# Changing an antibody Fv against a BRCT domain-containing protein

The target is a BRCT domain-containing protein from Candidatus Zambryskibacteria.

Target sequence: MARSIIDWFADKENKKLFARLLKQIHILPVQSRASDRGALMGKSFVLTGTLEGMSREEAKEKIRELGGKVHESVSKNTDYVIYGRDPGEKFDKAKKLEVRILNEKEFSNMLG

Starting Fv, with the heavy and light chains each numbered sequentially: VH: DVHLQESGPGLVKPSQSLSLTCYVTGYSITGNGEWTWIRQFPGNKLEWMGYINFIGYTAYNPSLKNRISITRDTSKNQFFLKLNSVTAEDTASYYCAARVNIDGEYRRYWGQGTTLTVSS VL: QIVLTQSPAIMSASPGEKVTLTCSASSTSLDGFLYWYQQKPGSSPKLWIYSTSNLASGVPARFSGSGSGTSYSLTISSLEAEDGASYFCHQSGSSYSTFGGGTKLEIK

Here is the predicted structure of the unmutated complex.
Amino acid sequence: MARSIIDWFADKENKKLFARLLKQIHILPVQSRASDRGALMGKSFVLTGTLEGMSREEAKEKIRELGGKVHESVSKNTDYVIYGRDPGEKFDKAKKLEVRILNEKEFSNMLG
Amino acid sequence: DVHLQESGPGLVKPSQSLSLTCYVTGYSITGNGEWTWIRQFPGNKLEWMGYINFIGYTAYNPSLKNRISITRDTSKNQFFLKLNSVTAEDTASYYCAARVNIDGEYRRYWGQGTTLTVSS
Amino acid sequence: QIVLTQSPAIMSASPGEKVTLTCSASSTSLDGFLYWYQQKPGSSPKLWIYSTSNLASGVPARFSGSGSGTSYSLTISSLEAEDGASYFCHQSGSSYSTFGGGTKLEIK
């Protein structure tokens, strides 16, 4: 009896089935919003080009208020590149590294 | 290792809502990632439905914009799809998928998919 | 809003043949890169080629990708029986992404 139960839980497919069952015992999904203070904690950003609706300094301050960091160069560890008009080398580097690129509207919507 | 698994009802009646859960293990959905729903119709066409990212930002396929909602529960490491007012044209295999950054490299993972039929 | 068109929808070829699959975009991609997925019946799609020409991990060297602007291709230099699958091109963006209609490659 006890050995058979142990064998059942040792099976990879049974573990997956059991995990799915346990995860279905919730009533409502919860939605998080980016407007929470600290929402960008541990996330890094690079800005490039000229923003239309805010200065680069204003954008940097908003990111920092939410716990994020702003760097001057794009790396594999950059979470987002925010671009305005006439973006330069940073935009091209972000594409090559597959770093997500947000225009100003997308950035504003992300912050909510 | 990152694993994704879909769960849902299998059958939904027309005009009702379809609800799916994606269970994520091996990576936090608050890490750098895009938590995505994709469906595949009979006849094999793939349609990107939308995603929710690591900070809760959502983007949706414009063709679904008025019907779709993607949400998450970070405490359970799960994300969800809700599709309202379904019709037979919503019958498909539904996949959850992820694009995640692990040690500076982007990796892509797909669930096994779950078939959802809309029928009277 | 970019539409990806793959032709032909179905292709048959024999082992040892060179096979080229095409993907045409309705406009020049601003992101500059395109992805390919392989899918076998009963399985989820697998990333096969990323950023136009880079093979994903575990993809055999007989596969290659190329293209720019609106014209992209996936080439198999010498077809093998296990290459029978559907192949999808994919353009990925931060606010929208789209798949081509796919090419089903059948082994004779």

All structures and effects on binding described here are predicted by computation; none has been measured.

1. Heavy position 55 changes from I to V, and light position 93 from G to N. Predicted binding stays about the same. Valine is one carbon shorter than isoleucine but still reaches from CDR-H2 to target L40 and M110, while light 93 only grazes target R100 as either residue. The starting design remains the best so far.

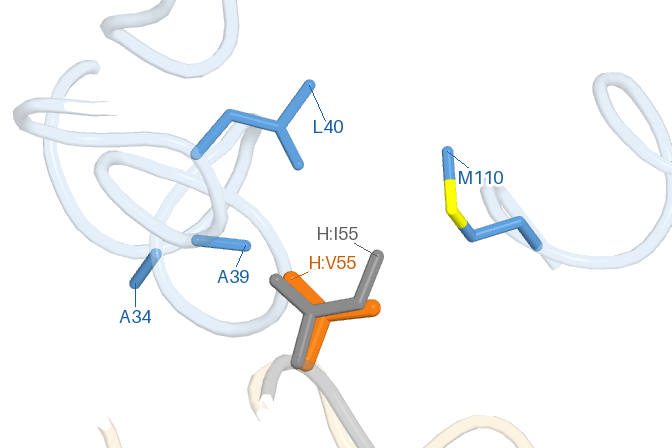
I to V at heavy position 55, with the old side chain in gray, the new one in orange, and target A34, A39, L40 and M110 in blue. The close-ups each come from a single predicted structure, whose polar contacts are dashed; only those that persist from model to model count as bonds in the text.

2. Together, R to F at heavy position 108 and L to I at light position 30 are predicted to improve binding greatly. Heavy R108 gives up a salt bridge to target E98, and the phenylalanine finds no lasting contact. In CDR-L1, light I30 keeps the backbone hydrogen bond to target K95 and adds packing against target Y83 and F91. Light D31 now also packs with and hydrogen bonds to target Y83, and light G32 gains a backbone hydrogen bond to target K95. A better seated loop may explain the gain, although neither change is tested alone. Both are carried forward.

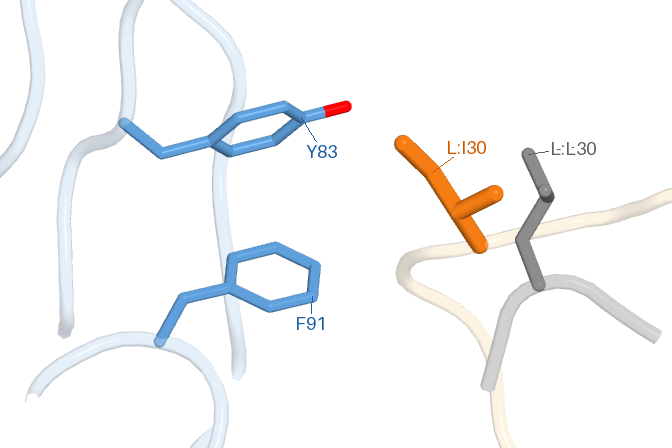
L to I at light position 30, with target Y83 and F91.

3. The next trial combines I to V at heavy position 55 with I to F at light position 30, and is predicted to impair binding severely. Heavy V55 still meets target L40 and M110. Light F30 keeps its backbone bond but loses target Y83 and F91; light D31 also loses its packing with target Y83 and I101, and light G32 its bond to target K95. Since the valine seems tolerated in trial 1, the likelier cause is a ring too bulky to let CDR-L1 settle. Neither change is kept.

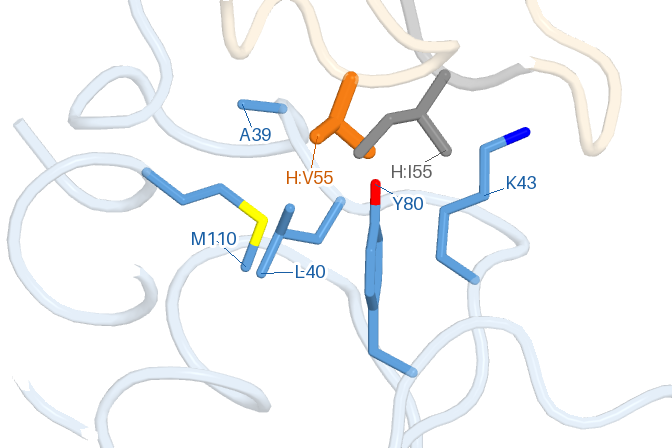
I to V at heavy position 55, with target A39, L40, K43, Y80 and M110.

4. Two changes in CDR-H3, N to S at heavy position 101 and Y to S at heavy position 106, are predicted to impair binding greatly. In the best design so far, heavy N101 only brushes target K76, while heavy Y106 lies against target E98 and V99. The variant cannot be placed reliably on the target, so its contacts are unknown. Serine probably cannot replace the ring's broad surface, but either change could contribute. Both are dropped.

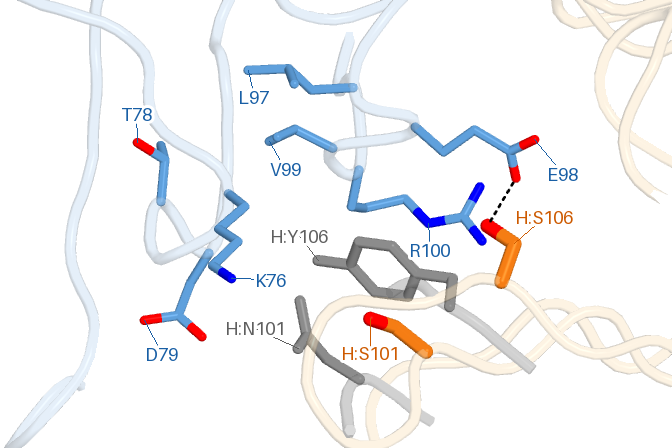
N to S at heavy position 101 and Y to S at heavy position 106, with target residues including K76, E98 and V99.

5. Light position 50 goes from Y to A and light position 95 from S to P, a pair predicted to impair binding sharply. Light Y50, a framework residue, rests against target E98, and light S95 touches and hydrogen bonds to target E106. No dependable complex emerges for the variant. Alanine removes the ring, while proline removes a hydrogen bond donor and constrains the backbone, so either could be responsible. Neither is retained.

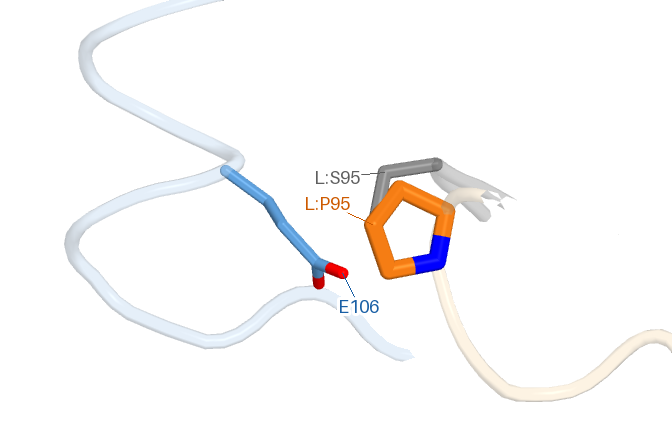
S to P at light position 95, overlaid on the earlier design's pose beside target E106.

6. On its own, R to Y at heavy position 99 is predicted to impair binding greatly. Heavy R99 sits close to target R100, a pairing of like charges that might look worth removing. Yet it also packs with that residue and hydrogen bonds to the backbone of target E98. With tyrosine the binding position becomes uncertain, suggesting that arginine's reach and hydrogen bonding outweigh any repulsion. The arginine stays.

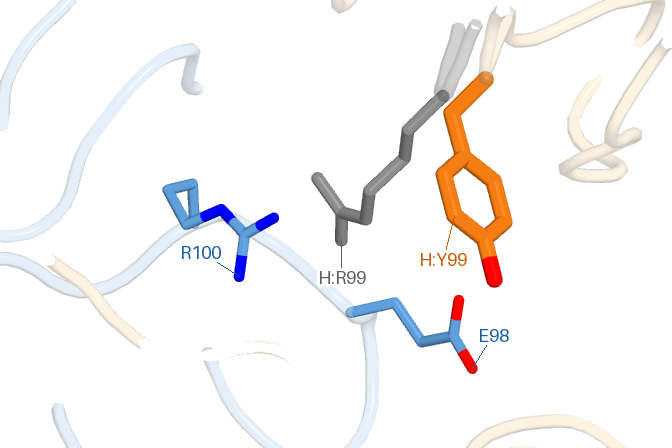
R to Y at heavy position 99, overlaid on the earlier pose with target E98 and R100.

7. Changing Y to G at heavy position 57 is predicted to impair binding by a wide margin. The tyrosine covers target N109 and M110, whereas glycine makes no persistent contact. Elsewhere, light D31 loses its hold on target Y83, although light S94 gains a hydrogen bond to the backbone of target I101. The ring appears to help seat the whole Fv, and it is retained.

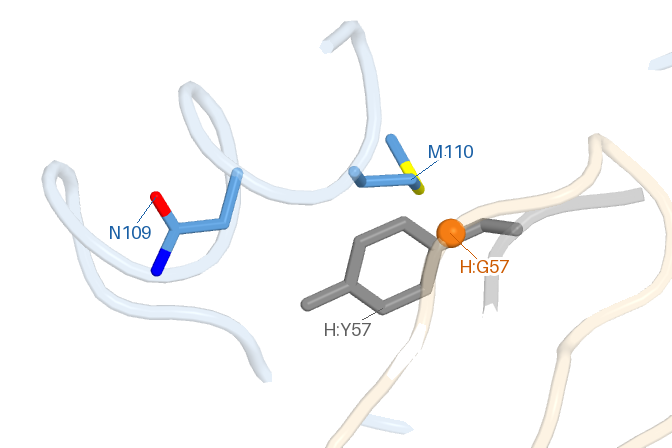
Y to G at heavy position 57, with target N109 and M110.

8. Pairing N to Y at heavy position 32 with S to D at light position 92 is predicted to impair binding severely. Heavy N32 hydrogen bonds to target D79, and light S92 bonds to target R100 through both backbone and side chain. Aspartate might seem a good partner for arginine, but the variant has no trustworthy placement. These small polar residues may provide a geometry that one or both replacements disturb. Both changes are discarded.

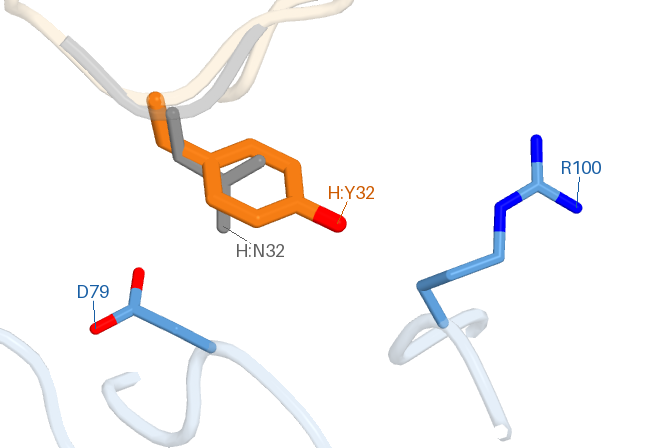
N to Y at heavy position 32, overlaid on the earlier pose with target D79 and R100.

9. In CDR-H2, F to I at heavy position 54 and Y to M at heavy position 57 are predicted to impair binding greatly. Heavy F54 lies against target K43 and Y80, and heavy Y57 against target N109 and M110. Although both replacements are hydrophobic, the variant's fit is unresolved. Alongside trial 7, this suggests that heavy 57 benefits from a flat ring, though the two effects cannot be separated. The best design so far is unchanged.

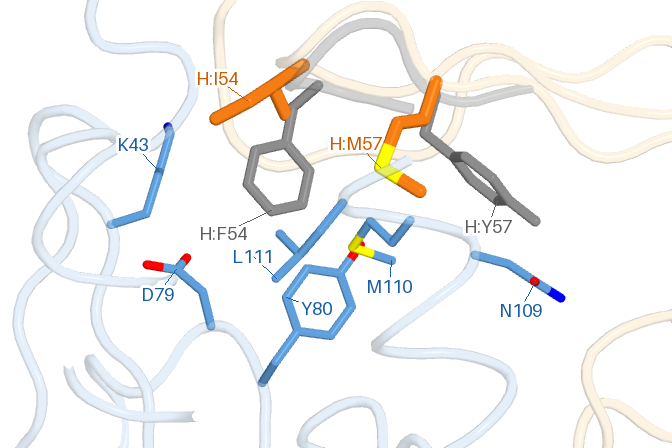
F to I at heavy position 54 and Y to M at heavy position 57, overlaid on the earlier pose near target K43, Y80, N109 and M110.

10. A single change, G to Y at light position 32, is predicted to impair binding sharply. The glycine makes a backbone hydrogen bond to target K95, and with tyrosine no reliable arrangement is found. A large side chain may crowd this close approach or disfavor a loop shape that glycine allows. Glycine is kept.

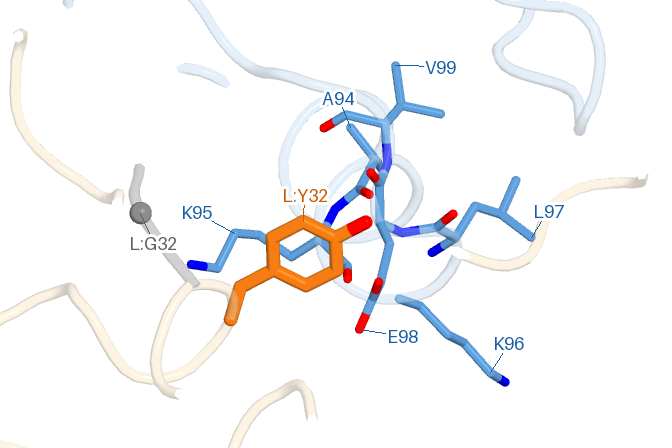
G to Y at light position 32, overlaid on the earlier pose with target A94 through V99.

11. Heavy position 104 changes from G to K and light position 92 from S to A, which is predicted to impair binding greatly. Heavy G104 makes only glancing contact with target K76, but a lysine there could bring like charges together. Alanine lacks the hydroxyl through which light S92 bonds to target R100. Either explanation is plausible, and the variant is too uncertainly placed to decide between them. Neither change goes forward.

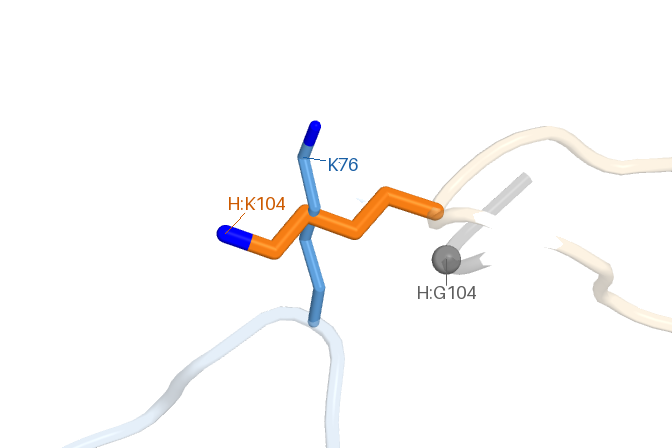
G to K at heavy position 104, overlaid on the earlier pose beside target K76.

12. Changing G to D at light position 32 is predicted to impair binding severely. A negative charge near target K95 looks attractive, yet glycine's backbone bond to that residue gives way to a poorly defined complex. Since aspartate and tyrosine fare alike despite their different chemistry, the position probably needs glycine's small size or backbone freedom. The change is rejected.

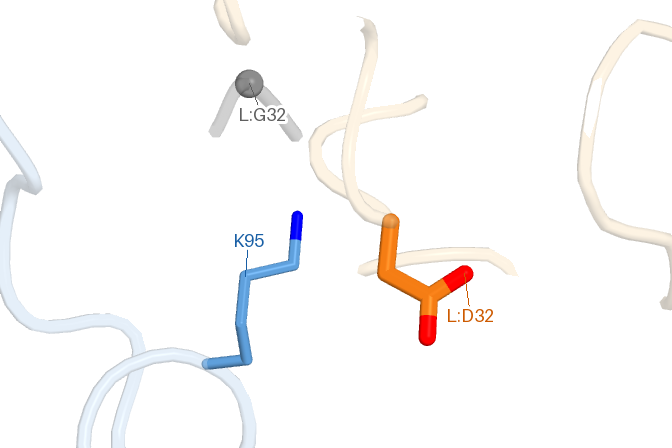
G to D at light position 32, overlaid on the earlier pose beside target K95.

13. In CDR-L3, S to F at light position 94 is predicted to improve binding greatly. Serine touches target R100 and hydrogen bonds to target E106. Phenylalanine gives up that bond but nestles among target Y80, R100, L102, E106 and M110. Elsewhere, light D31 gains packing with target F91, and light S51 loses packing with target E98. The ring probably buries nonpolar surface that serine cannot reach, more than repaying the lost bond. The change joins the best design so far.

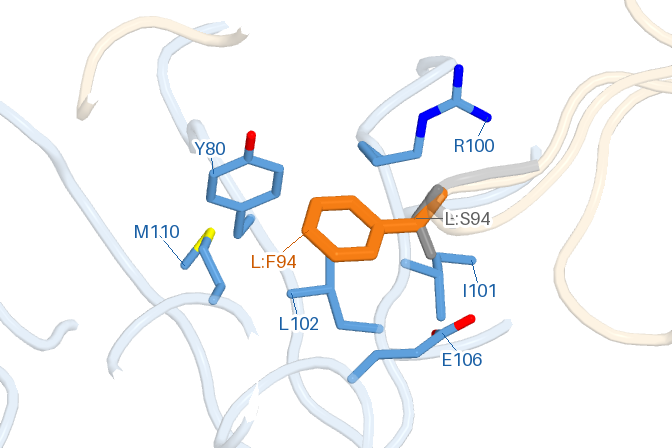
S to F at light position 94, with target Y80, R100, I101, L102, E106 and M110.

14. Combining F to Y at heavy position 54 with G to D at light position 32 is predicted to impair binding sharply. Heavy F54 now contacts target L40, K43 and Y80, and light G32 still bonds to target K95; the variant's contacts cannot be established. The aspartate alone is damaging in trial 12 and may account for this outcome, so little can be concluded about the added hydroxyl at heavy 54. Both changes are dropped.

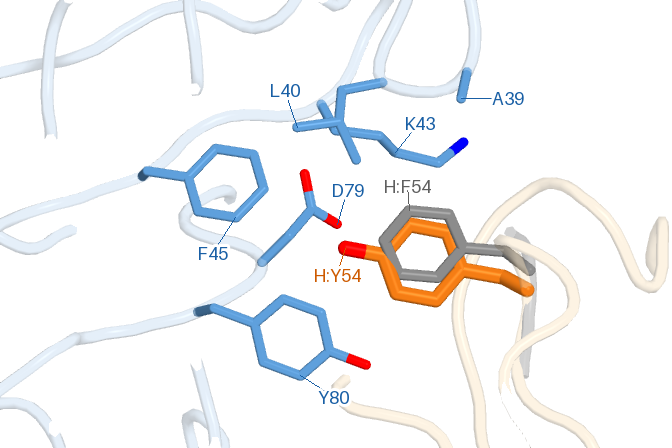
F to Y at heavy position 54, overlaid on the earlier pose with target residues including L40, K43 and Y80.

15. Light position 51 goes from S to K and light position 94 from F to H, and together they are predicted to impair binding greatly. Light S51 hydrogen bonds to target E98, while light F94 occupies the patch around target Y80, L102 and M110. The variant yields no credible placement. Histidine may be too polar for that patch, or lysine too long for its site despite the complementary charge. Neither is adopted.

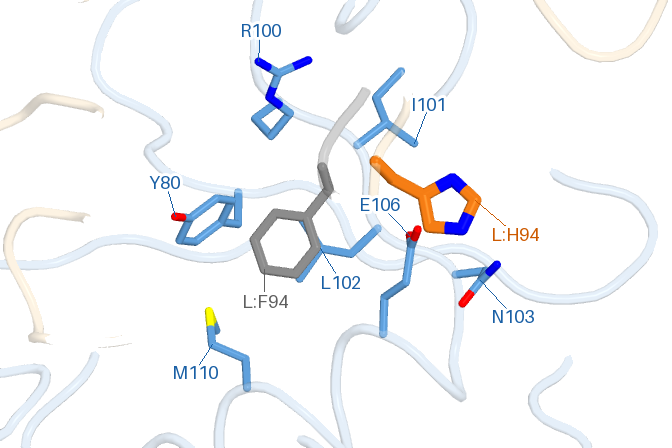
F to H at light position 94, overlaid on the earlier pose near target Y80, R100, L102, E106 and M110.

The best design overall comes from trial 13 and is predicted to bind far better than the start. It carries R to F at heavy position 108, L to I at light position 30, and S to F at light position 94.

Final sequence: VH: DVHLQESGPGLVKPSQSLSLTCYVTGYSITGNGEWTWIRQFPGNKLEWMGYINFIGYTAYNPSLKNRISITRDTSKNQFFLKLNSVTAEDTASYYCAARVNIDGEYRFYWGQGTTLTVSS VL: QIVLTQSPAIMSASPGEKVTLTCSASSTSIDGFLYWYQQKPGSSPKLWIYSTSNLASGVPARFSGSGSGTSYSLTISSLEAEDGASYFCHQSGFSYSTFGGGTKLEIK

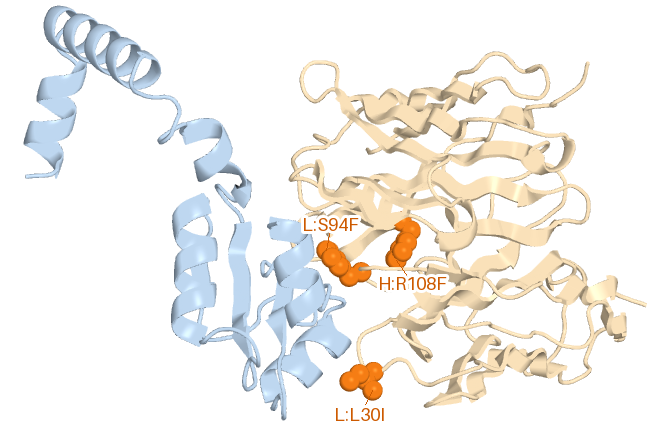
The whole final complex, with the target in pale blue, the binder in pale orange, and side chains that differ from the start as orange spheres.

The predictions favor a binder that covers this target's nonpolar surface with well fitted side chains. The clearest cases are phenylalanine at light 94, against target Y80, L102 and M110, and tyrosine at heavy 57, against target N109 and M110. Heavy F54 and a branched aliphatic residue at heavy 55 extend this cover to target L40. On the side of target Y83, F91 and K95, the favored CDR-L1 has light I30, D31, G32 and F33, although the isoleucine's benefit over leucine is seen only together with heavy F108.

Polar contacts complete the modelled interface. Heavy E34 and light S92 engage target R100, heavy N32 bonds to target D79, and light S95 to target E106. Target E98 is held by heavy R99 and light Y35 and S51, and flanked by the rings of heavy Y106 and light Y50. Of these, only heavy R99 is tested alone.

The predictions argue against adding a side chain at light 32, stripping the ring from heavy 57, exchanging heavy R99 for tyrosine and, less directly, placing a bulky ring at light 30. Charge alone is a poor guide here: a nearby opposite charge does not ensure a predicted gain, and a residue beside a like charge can be worth keeping.